Client: My target is a gamma-glutamylcyclotransferase AIG2-like domain-containing protein from a prokaryotic dsDNA virus, possibly just one domain of it.

Target sequence: MKRTALVYGTLRPGNGERVTVSGFKMFNIGWFPGIVRGDGEIVCERVEVKDDEHLASLDRYEGYSEENPESSLYTRQLHGDDFIYVYNCSVNEDTEVEGGDWLEFTGETRGRNAHLATLELNQGVGG

Starting minibinder, 94 residues: SLYLTEEEKEEKKEEIKEIIDEAKEKALKKVPKVENDEDYVELTEEFDKEVDKKIEEAGLEEYIKENDELKFEVRRVIKEAKQKILSKVKKLQQ

This is the structural model for those sequences.
Amino acid sequence: MKRTALVYGTLRPGNGERVTVSGFKMFNIGWFPGIVRGDGEIVCERVEVKDDEHLASLDRYEGYSEENPESSLYTRQLHGDDFIYVYNCSVNEDTEVEGGDWLEFTGETRGRNAHLATLELNQGVGG
Amino acid sequence: SLYLTEEEKEEKKEEIKEIIDEAKEKALKKVPKVENDEDYVELTEEFDKEVDKKIEEAGLEEYIKENDELKFEVRRVIKEAKQKILSKVKKLQQ
């Protein structure tokens, strides 16, 4: 069965299948975003999870421990059939990213770590 | 724009890690005082401010803004530090 994840921050490819997701608010955690459940919308991209090794690398990047989800920095949850990483810490409400779109907020065309989501070479550009 | 040799990038990465690790250890010592969500938010804001202050004091801000590899390093080490702080908070609450 094909597995997919919704990525919304530093993992966004920038040119993938865009999905707007209701039920979350996005916050600027300082150097990366986090989402928490709430009355809002966020902009995501759907990516394929290739295999268990790929999923494990995403978990490690997001600080999710399947054995200890309650103490993880992000928790891997399901939204429909898609995995999504939800921030597992309290947030400062003053840091909300209006519009819920990390690439628009930062002015970037793709996430700086998008290669982890797509499993492509760690160059991100032809060169 | 600021160009760095590979050696200089590694030196900056080590400085970044040391700054964040020191702030992490300071935060970890305060974890036993965390009793609720507001205490946790305050603790992490203090950690963030300490990191930002030390990065500015070390003259690293411009290098990080201009170098994607250093941006990645800062994010990686901060995430690791916050994971350890949260883990300790949750462990003490259990």

What is the site like?

Consultant: It is mostly loops. The target presents aromatic Trp31 and Phe32, charged Glu62 and Arg112, and the stretches Ser71 to Leu73 and Cys89 to Asn92. The binder faces them mainly with helices 2 and 4. All structures and outcomes here are computed predictions, not measurements.

Client: Binder lysine 82, in helix 4, rests against target Leu73. Does mutating it to phenylalanine favour binding or disfavour it?

Consultant: The prediction disfavours it, so the parent sequence, our best so far, stays. The mutant has no reliable pose; perhaps a rigid ring fits poorly where flexible lysine lies.

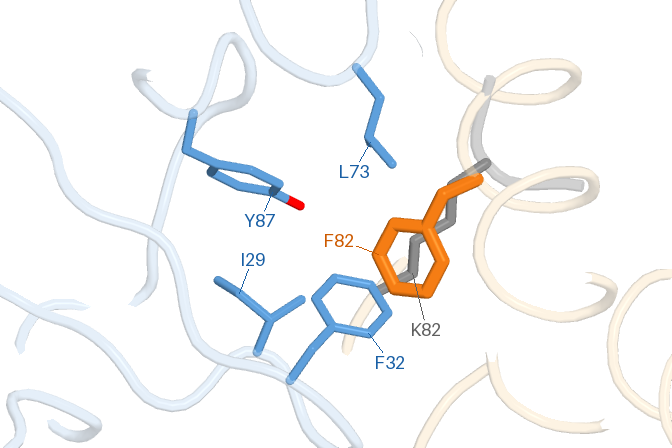
Lysine 82 to phenylalanine, with the old side chain gray, the new one orange, and target Ile29, Phe32, Leu73 and Tyr87 blue. These views use one predicted model apiece and draw its polar contacts as dashes; the discussion ignores those that don't recur across predictions.

Client: Take isoleucine 64 to valine with lysine 79 to alanine. Ile64, in helix 3, touches target Trp31; Lys79, in helix 4, touches target Phe32 and Leu73 and forms a salt bridge with Glu62. Where does this mutant land?

Consultant: Below the parent sequence in predicted binding, with its placement uncertain. Both side chains shrink and the bridging charge goes, so either mutation could be responsible.

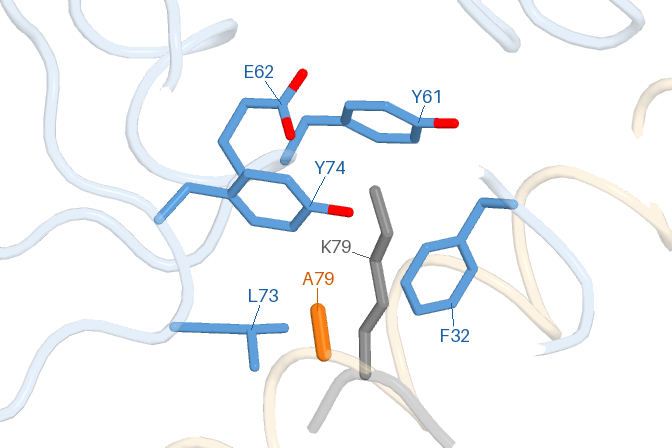
Lysine 79 to alanine, near target Phe32, Glu62 and Leu73.

Client: I only have budget for improvements. Does valine 41 to isoleucine qualify? The valine, in helix 2, touches target Ser90.

Consultant: It qualifies; predicted binding goes up, making this the parent sequence. Ile41 keeps that contact and reaches target Val91 and Asn92, so its extra carbon probably fills space along the loop.

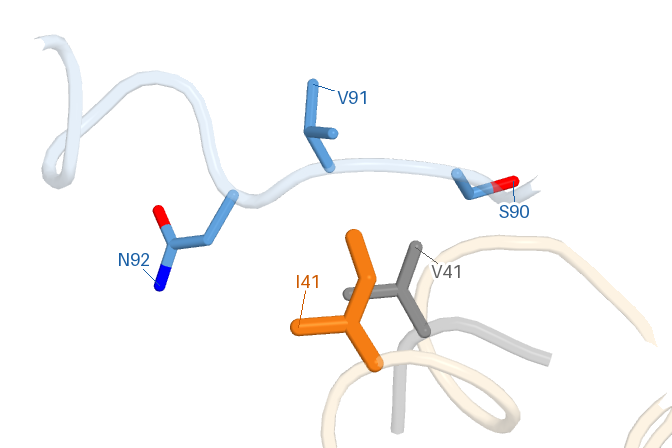
Valine 41 to isoleucine, beside target Ser90, Val91 and Asn92.

Client: Binder Lys82 now hydrogen-bonds to the target's Ile29 backbone besides touching Leu73. Is lysine 82 to valine an improvement or a regression?

Consultant: A large predicted regression. No dependable pose emerges, but valine lacks lysine's reach and, like phenylalanine, its hydrogen-bonding tip, which may explain the loss.

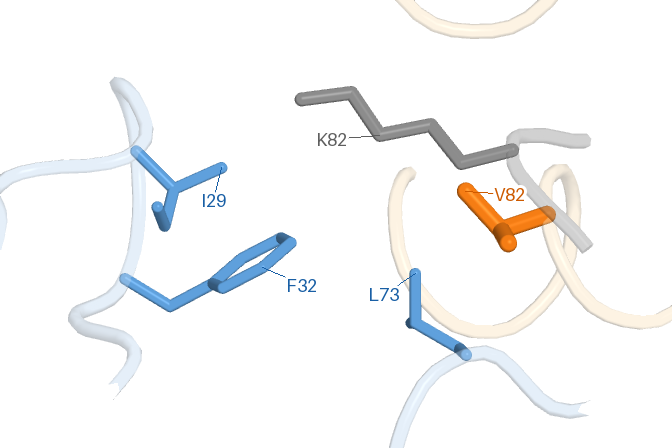
Lysine 82 to valine, with target Ile29, Phe32 and Leu73.

Client: Is isoleucine 41 to methionine expected to keep, gain or lose binding? The isoleucine lies along target Ser90 to Asn92.

Consultant: Likely to lose it, so Ile41 stays. The new contacts are unclear, but that loop may prefer a compact, branched side chain to a long, flexible one.

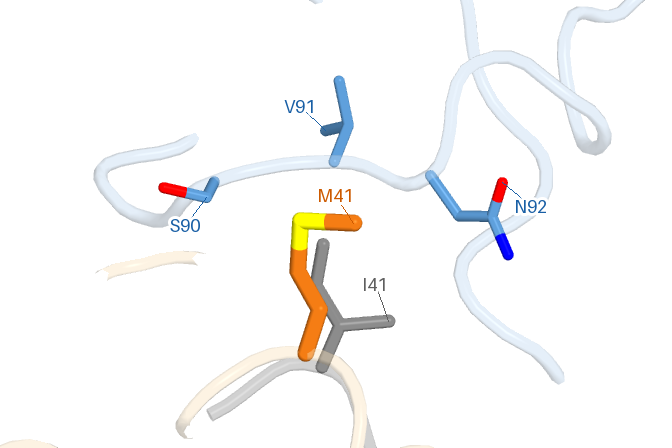
Isoleucine 41 to methionine, beside target Ser90, Val91 and Asn92.

Client: Consider aspartate 48 to asparagine, glutamate 80 to glutamine and lysine 82 to valine. Asp48 grazes target Ile29, Glu80 has no lasting contact, and Lys82 meets target Ile29 and Leu73. Does the set favour binding?

Consultant: It is predicted to disfavour binding, and gives no trustworthy pose. Losing Lys82 is the likely cause, since that mutation hurts alone. The contacts don't explain why this drop is smaller.

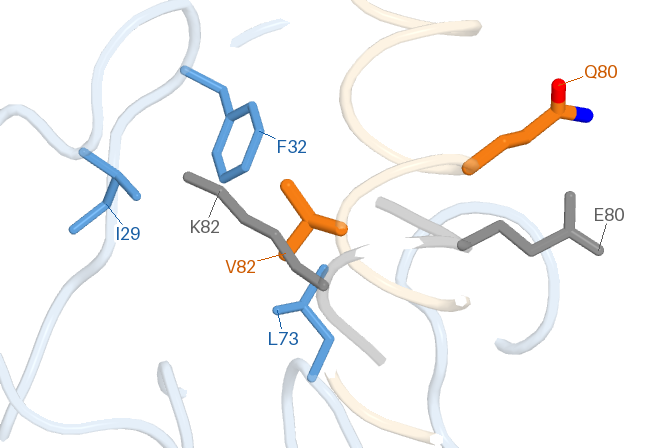
Lysine 82 to valine and glutamate 80 to glutamine, with target Ile29, Phe32 and Leu73.

Client: Where does aspartate 68 to proline with isoleucine 78 to serine land? Both sit in helix 4, Asp68 brushing target Arg110 and Arg112, and Ile78 pressing against target Trp31 and Phe32.

Consultant: Far below the parent sequence, as modelled, with no settled pose. Proline might disturb the helix, or serine might give up hydrophobic packing; this mutant cannot separate them.

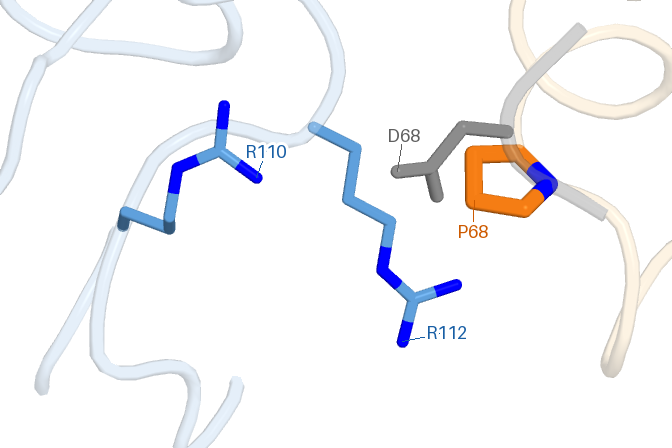
Aspartate 68 to proline, laid onto the earlier design's pose near target Arg110 and Arg112.

Client: Does lysine 79 to glutamate with serine 87 to aspartate earn a place in my budget? Lys79 pairs with target Glu62 and touches Phe32, Tyr61 and Leu73; Ser87 skims target Ser71.

Consultant: It doesn't; predicted binding goes down. The geometry is uncertain, but Glu79 would plausibly repel target Glu62. Asp87 may contribute too.

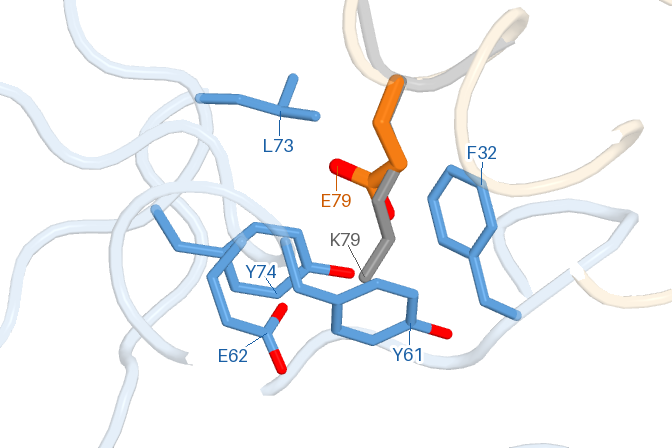
Lysine 79 to glutamate, laid onto the earlier design's pose near target Phe32, Tyr61 and Glu62.

Client: Is isoleucine 78 to serine alone, at the contact with target Trp31 and Phe32, an improvement or a regression?

Consultant: A large computed regression, without a credible pose. Those aromatic rings apparently need a substantial hydrophobic partner, which small, polar serine cannot supply.

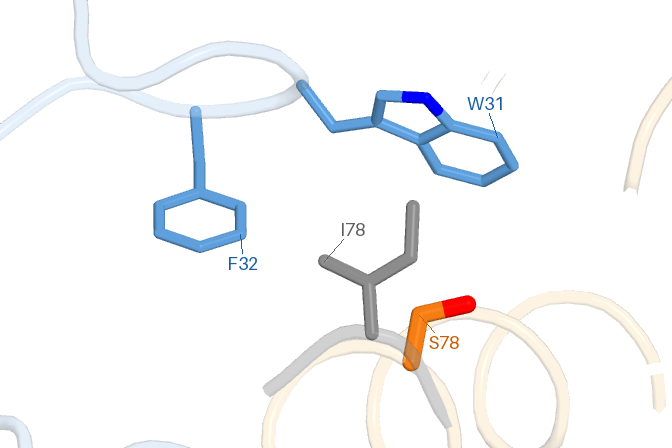
Isoleucine 78 to serine, with target Trp31 and Phe32.

Client: Next come lysine 17 to arginine, aspartate 52 to asparagine and arginine 75 to glutamate. Lys17, in helix 1, has no stable contact; Asp52, in helix 2, hydrogen-bonds to target Trp31; Arg75, in helix 4, bonds to that residue's backbone and touches target Thr10 and Arg112. Should this mutant keep, gain or lose binding?

Consultant: It is predicted to gain, and becomes the parent sequence. Arg17 still has no stable contact, Asn52 keeps the Trp31 bond, and Glu75 hydrogen-bonds to target Thr10, Tyr61 and Asn113. Those bonds may help, but no single mutation can take the credit.

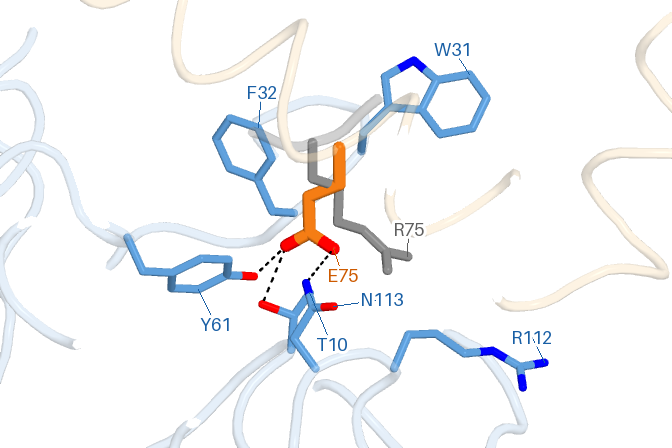
Arginine 75 to glutamate, among target Thr10, Trp31, Tyr61, Arg112 and Asn113.

Client: Do tyrosine 40 to threonine, glutamate 69 to isoleucine and lysine 79 to valine together favour binding? Tyr40 touches target Cys89, Glu69 touches target Val125, and Lys79 bridges to target Glu62.

Consultant: They disfavour it in the prediction. Thr40 loses Cys89, while Ile69 adds target Gly124. Val79 keeps target Phe32 and Leu73 but loses Tyr61 and the salt bridge. The losses probably outweigh the addition.

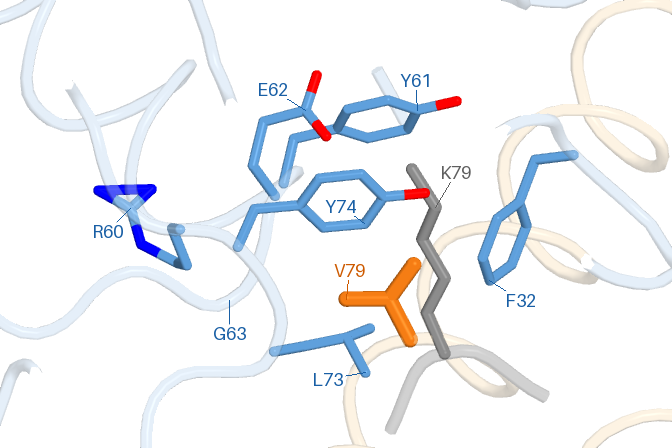
Lysine 79 to valine, near target Phe32, Tyr61, Glu62 and Leu73.

Client: Where do glutamate 75 to arginine, lysine 79 to glutamate and serine 87 to glutamine land together? Glu75 bonds to target Thr10, Tyr61 and Asn113, Lys79 pairs with target Glu62, and Ser87 just reaches target Ser71.

Consultant: Far below the parent sequence in predicted binding, with no reliable placement. Every mutant lacking Lys79 has fallen, so I suspect that charge reversal, though it isn't isolated.

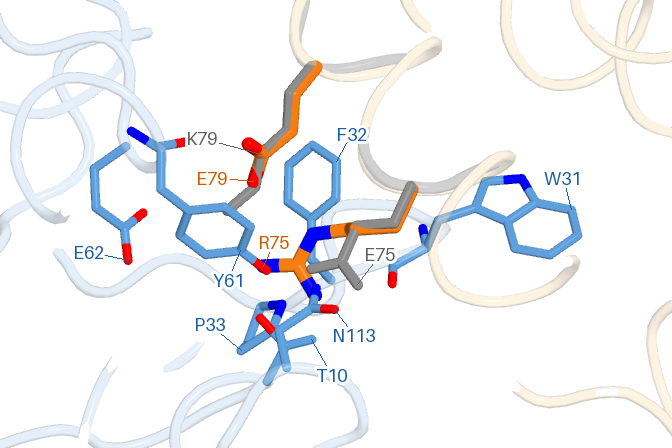
Glutamate 75 to arginine and lysine 79 to glutamate, laid onto the earlier design's pose near target Trp31, Tyr61 and Glu62.

Client: Does lysine 65 to glutamate qualify for my budget? This helix 3 lysine has no persistent target contact.

Consultant: It doesn't; predicted binding is about flat, so Lys65 stays. Glu65 only grazes target Arg112, probably too loosely for the opposite charges to matter. Binder Leu86 also picks up target Ser71.

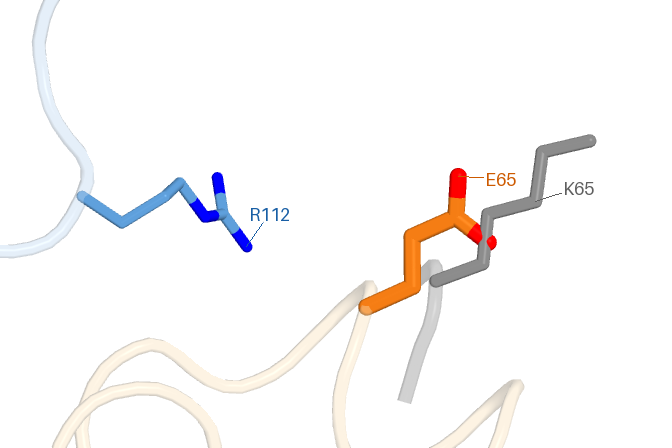
Lysine 65 to glutamate, with target Arg112.

Client: Is aspartate 68 to proline with lysine 71 to alanine an improvement or a regression? Asp68 brushes target Arg112, and Lys71 lies against it.

Consultant: A large predicted improvement, and both enter the parent sequence. Ala71 still touches Arg112, while Pro68 makes no lasting contact. Removing lysine may relieve repulsion between positive charges, and proline may suit the early part of helix 4, but their shares are unknown. The earlier loss with Pro68 could reflect Ser78 alone.

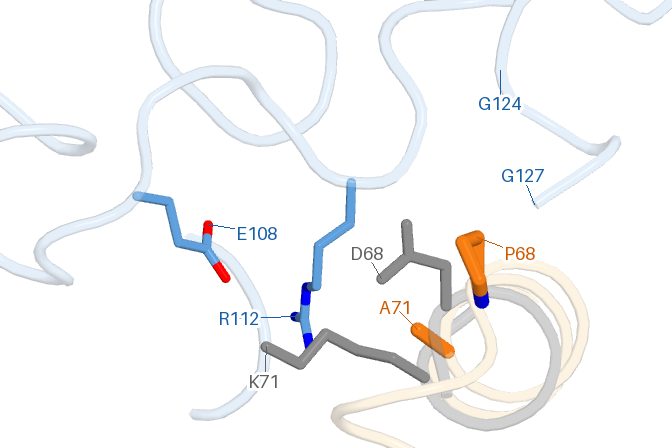
Aspartate 68 to proline and lysine 71 to alanine, near target Glu108 and Arg112.

Client: Is aspartate 37 to histidine expected to keep, gain or lose binding? This helix 2 aspartate touches and hydrogen-bonds to target Ser90.

Consultant: Expected to lose it, so Asp37 stays. Histidine keeps both interactions, and binder Lys79 regains a contact with target Tyr61, so the contacts don't explain the drop.

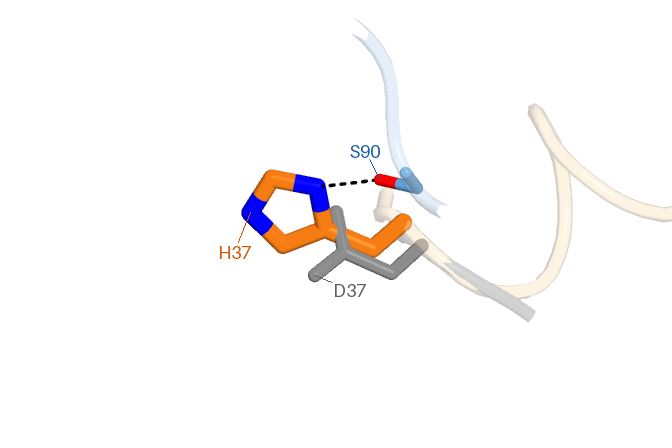
Aspartate 37 to histidine, beside target Ser90.

Client: Does tyrosine 40 to tryptophan with leucine 86 to phenylalanine favour binding? The old residues meet target Cys89 from helices 2 and 4.

Consultant: The prediction favours it, and both carry forward. Each keeps Cys89; Trp40 adds target Ser90, and Phe86 adds target Ser71 and Ser72. Larger rings may cover these loops better, though neither is tested alone. Other contacts shift too: binder Phe72 trades target Tyr61 for His115, and Glu75 loses its hydrogen bond to target Thr10.

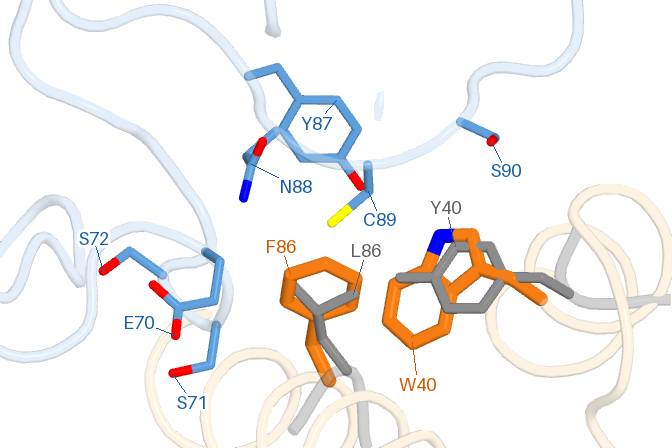
Leucine 86 to phenylalanine and tyrosine 40 to tryptophan, with target Ser71, Ser72, Cys89 and Ser90.

Client: Where does glutamate 75 to arginine land by itself? Glu75 now touches target Thr10, forms a salt bridge with Arg112 and hydrogen-bonds to Asn113.

Consultant: Above the parent sequence in the prediction, so it is kept. Arg75 lies against target Trp31 and bonds to its backbone, perhaps outweighing its closeness to the positive Arg112. The binder's Lys65 backbone also bonds to Arg112, and Phe86 reaches target Asn88. The earlier gain with Glu75 may therefore have come from its companion mutations, or the preference may have changed once Lys71 was gone.

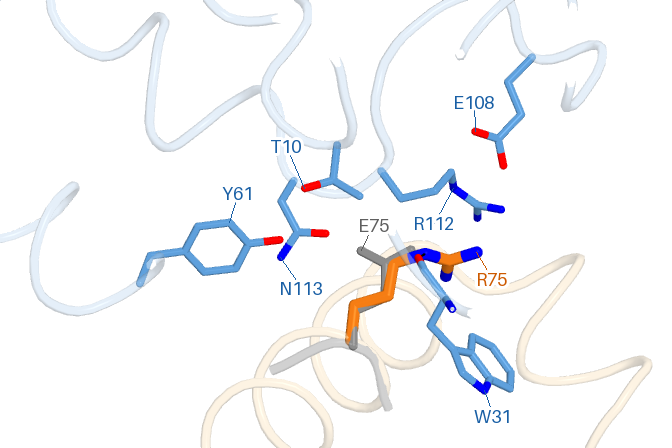
Glutamate 75 to arginine, among target Thr10, Trp31, Arg112 and Asn113.

Client: Which design is best overall?

Consultant: That one, with a confidently modelled interface and far better predicted binding than the start. It carries Arg17, Trp40, Ile41, Asn52, Pro68, Ala71 and Phe86, with the original Arg75 restored.

Final sequence: SLYLTEEEKEEKKEEIREIIDEAKEKALKKVPKVENDEDWIELTEEFDKEVNKKIEEAGLEEYIKENPELAFEVRRVIKEAKQKIFSKVKKLQQ

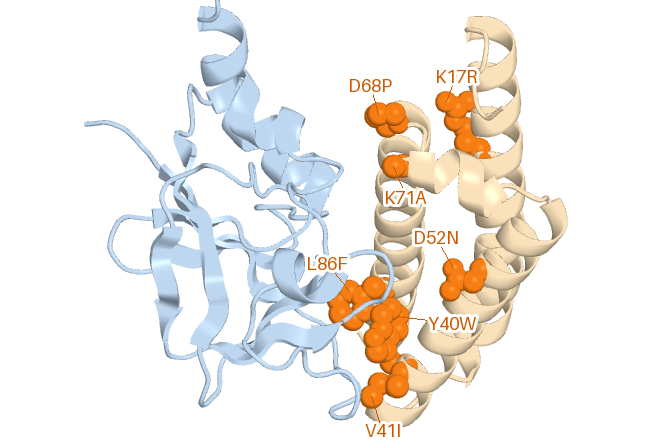
The whole final complex, with the target pale blue, the binder pale orange, and side chains that differ from the start as orange spheres.

Client: What does this target want from a binder?

Consultant: In helix 4, the predictions favour hydrophobic Ile78 against target Trp31 and Phe32, positive Lys79 opposite target Glu62, and long, hydrogen-bonding Lys82 reaching the target's Ile29 backbone. Along the target's Cys89 loop, they favour branched Ile41, aspartate over histidine at 37, and the large aromatics Trp40 and Phe86 as a pair. Near target Arg112, they favour Pro68 together with small, neutral Ala71, and in that setting arginine at 75.

They argue against serine at 78, valine or phenylalanine at 82, methionine at 41 and, judging only from combined mutations, removing or reversing the charge at 79.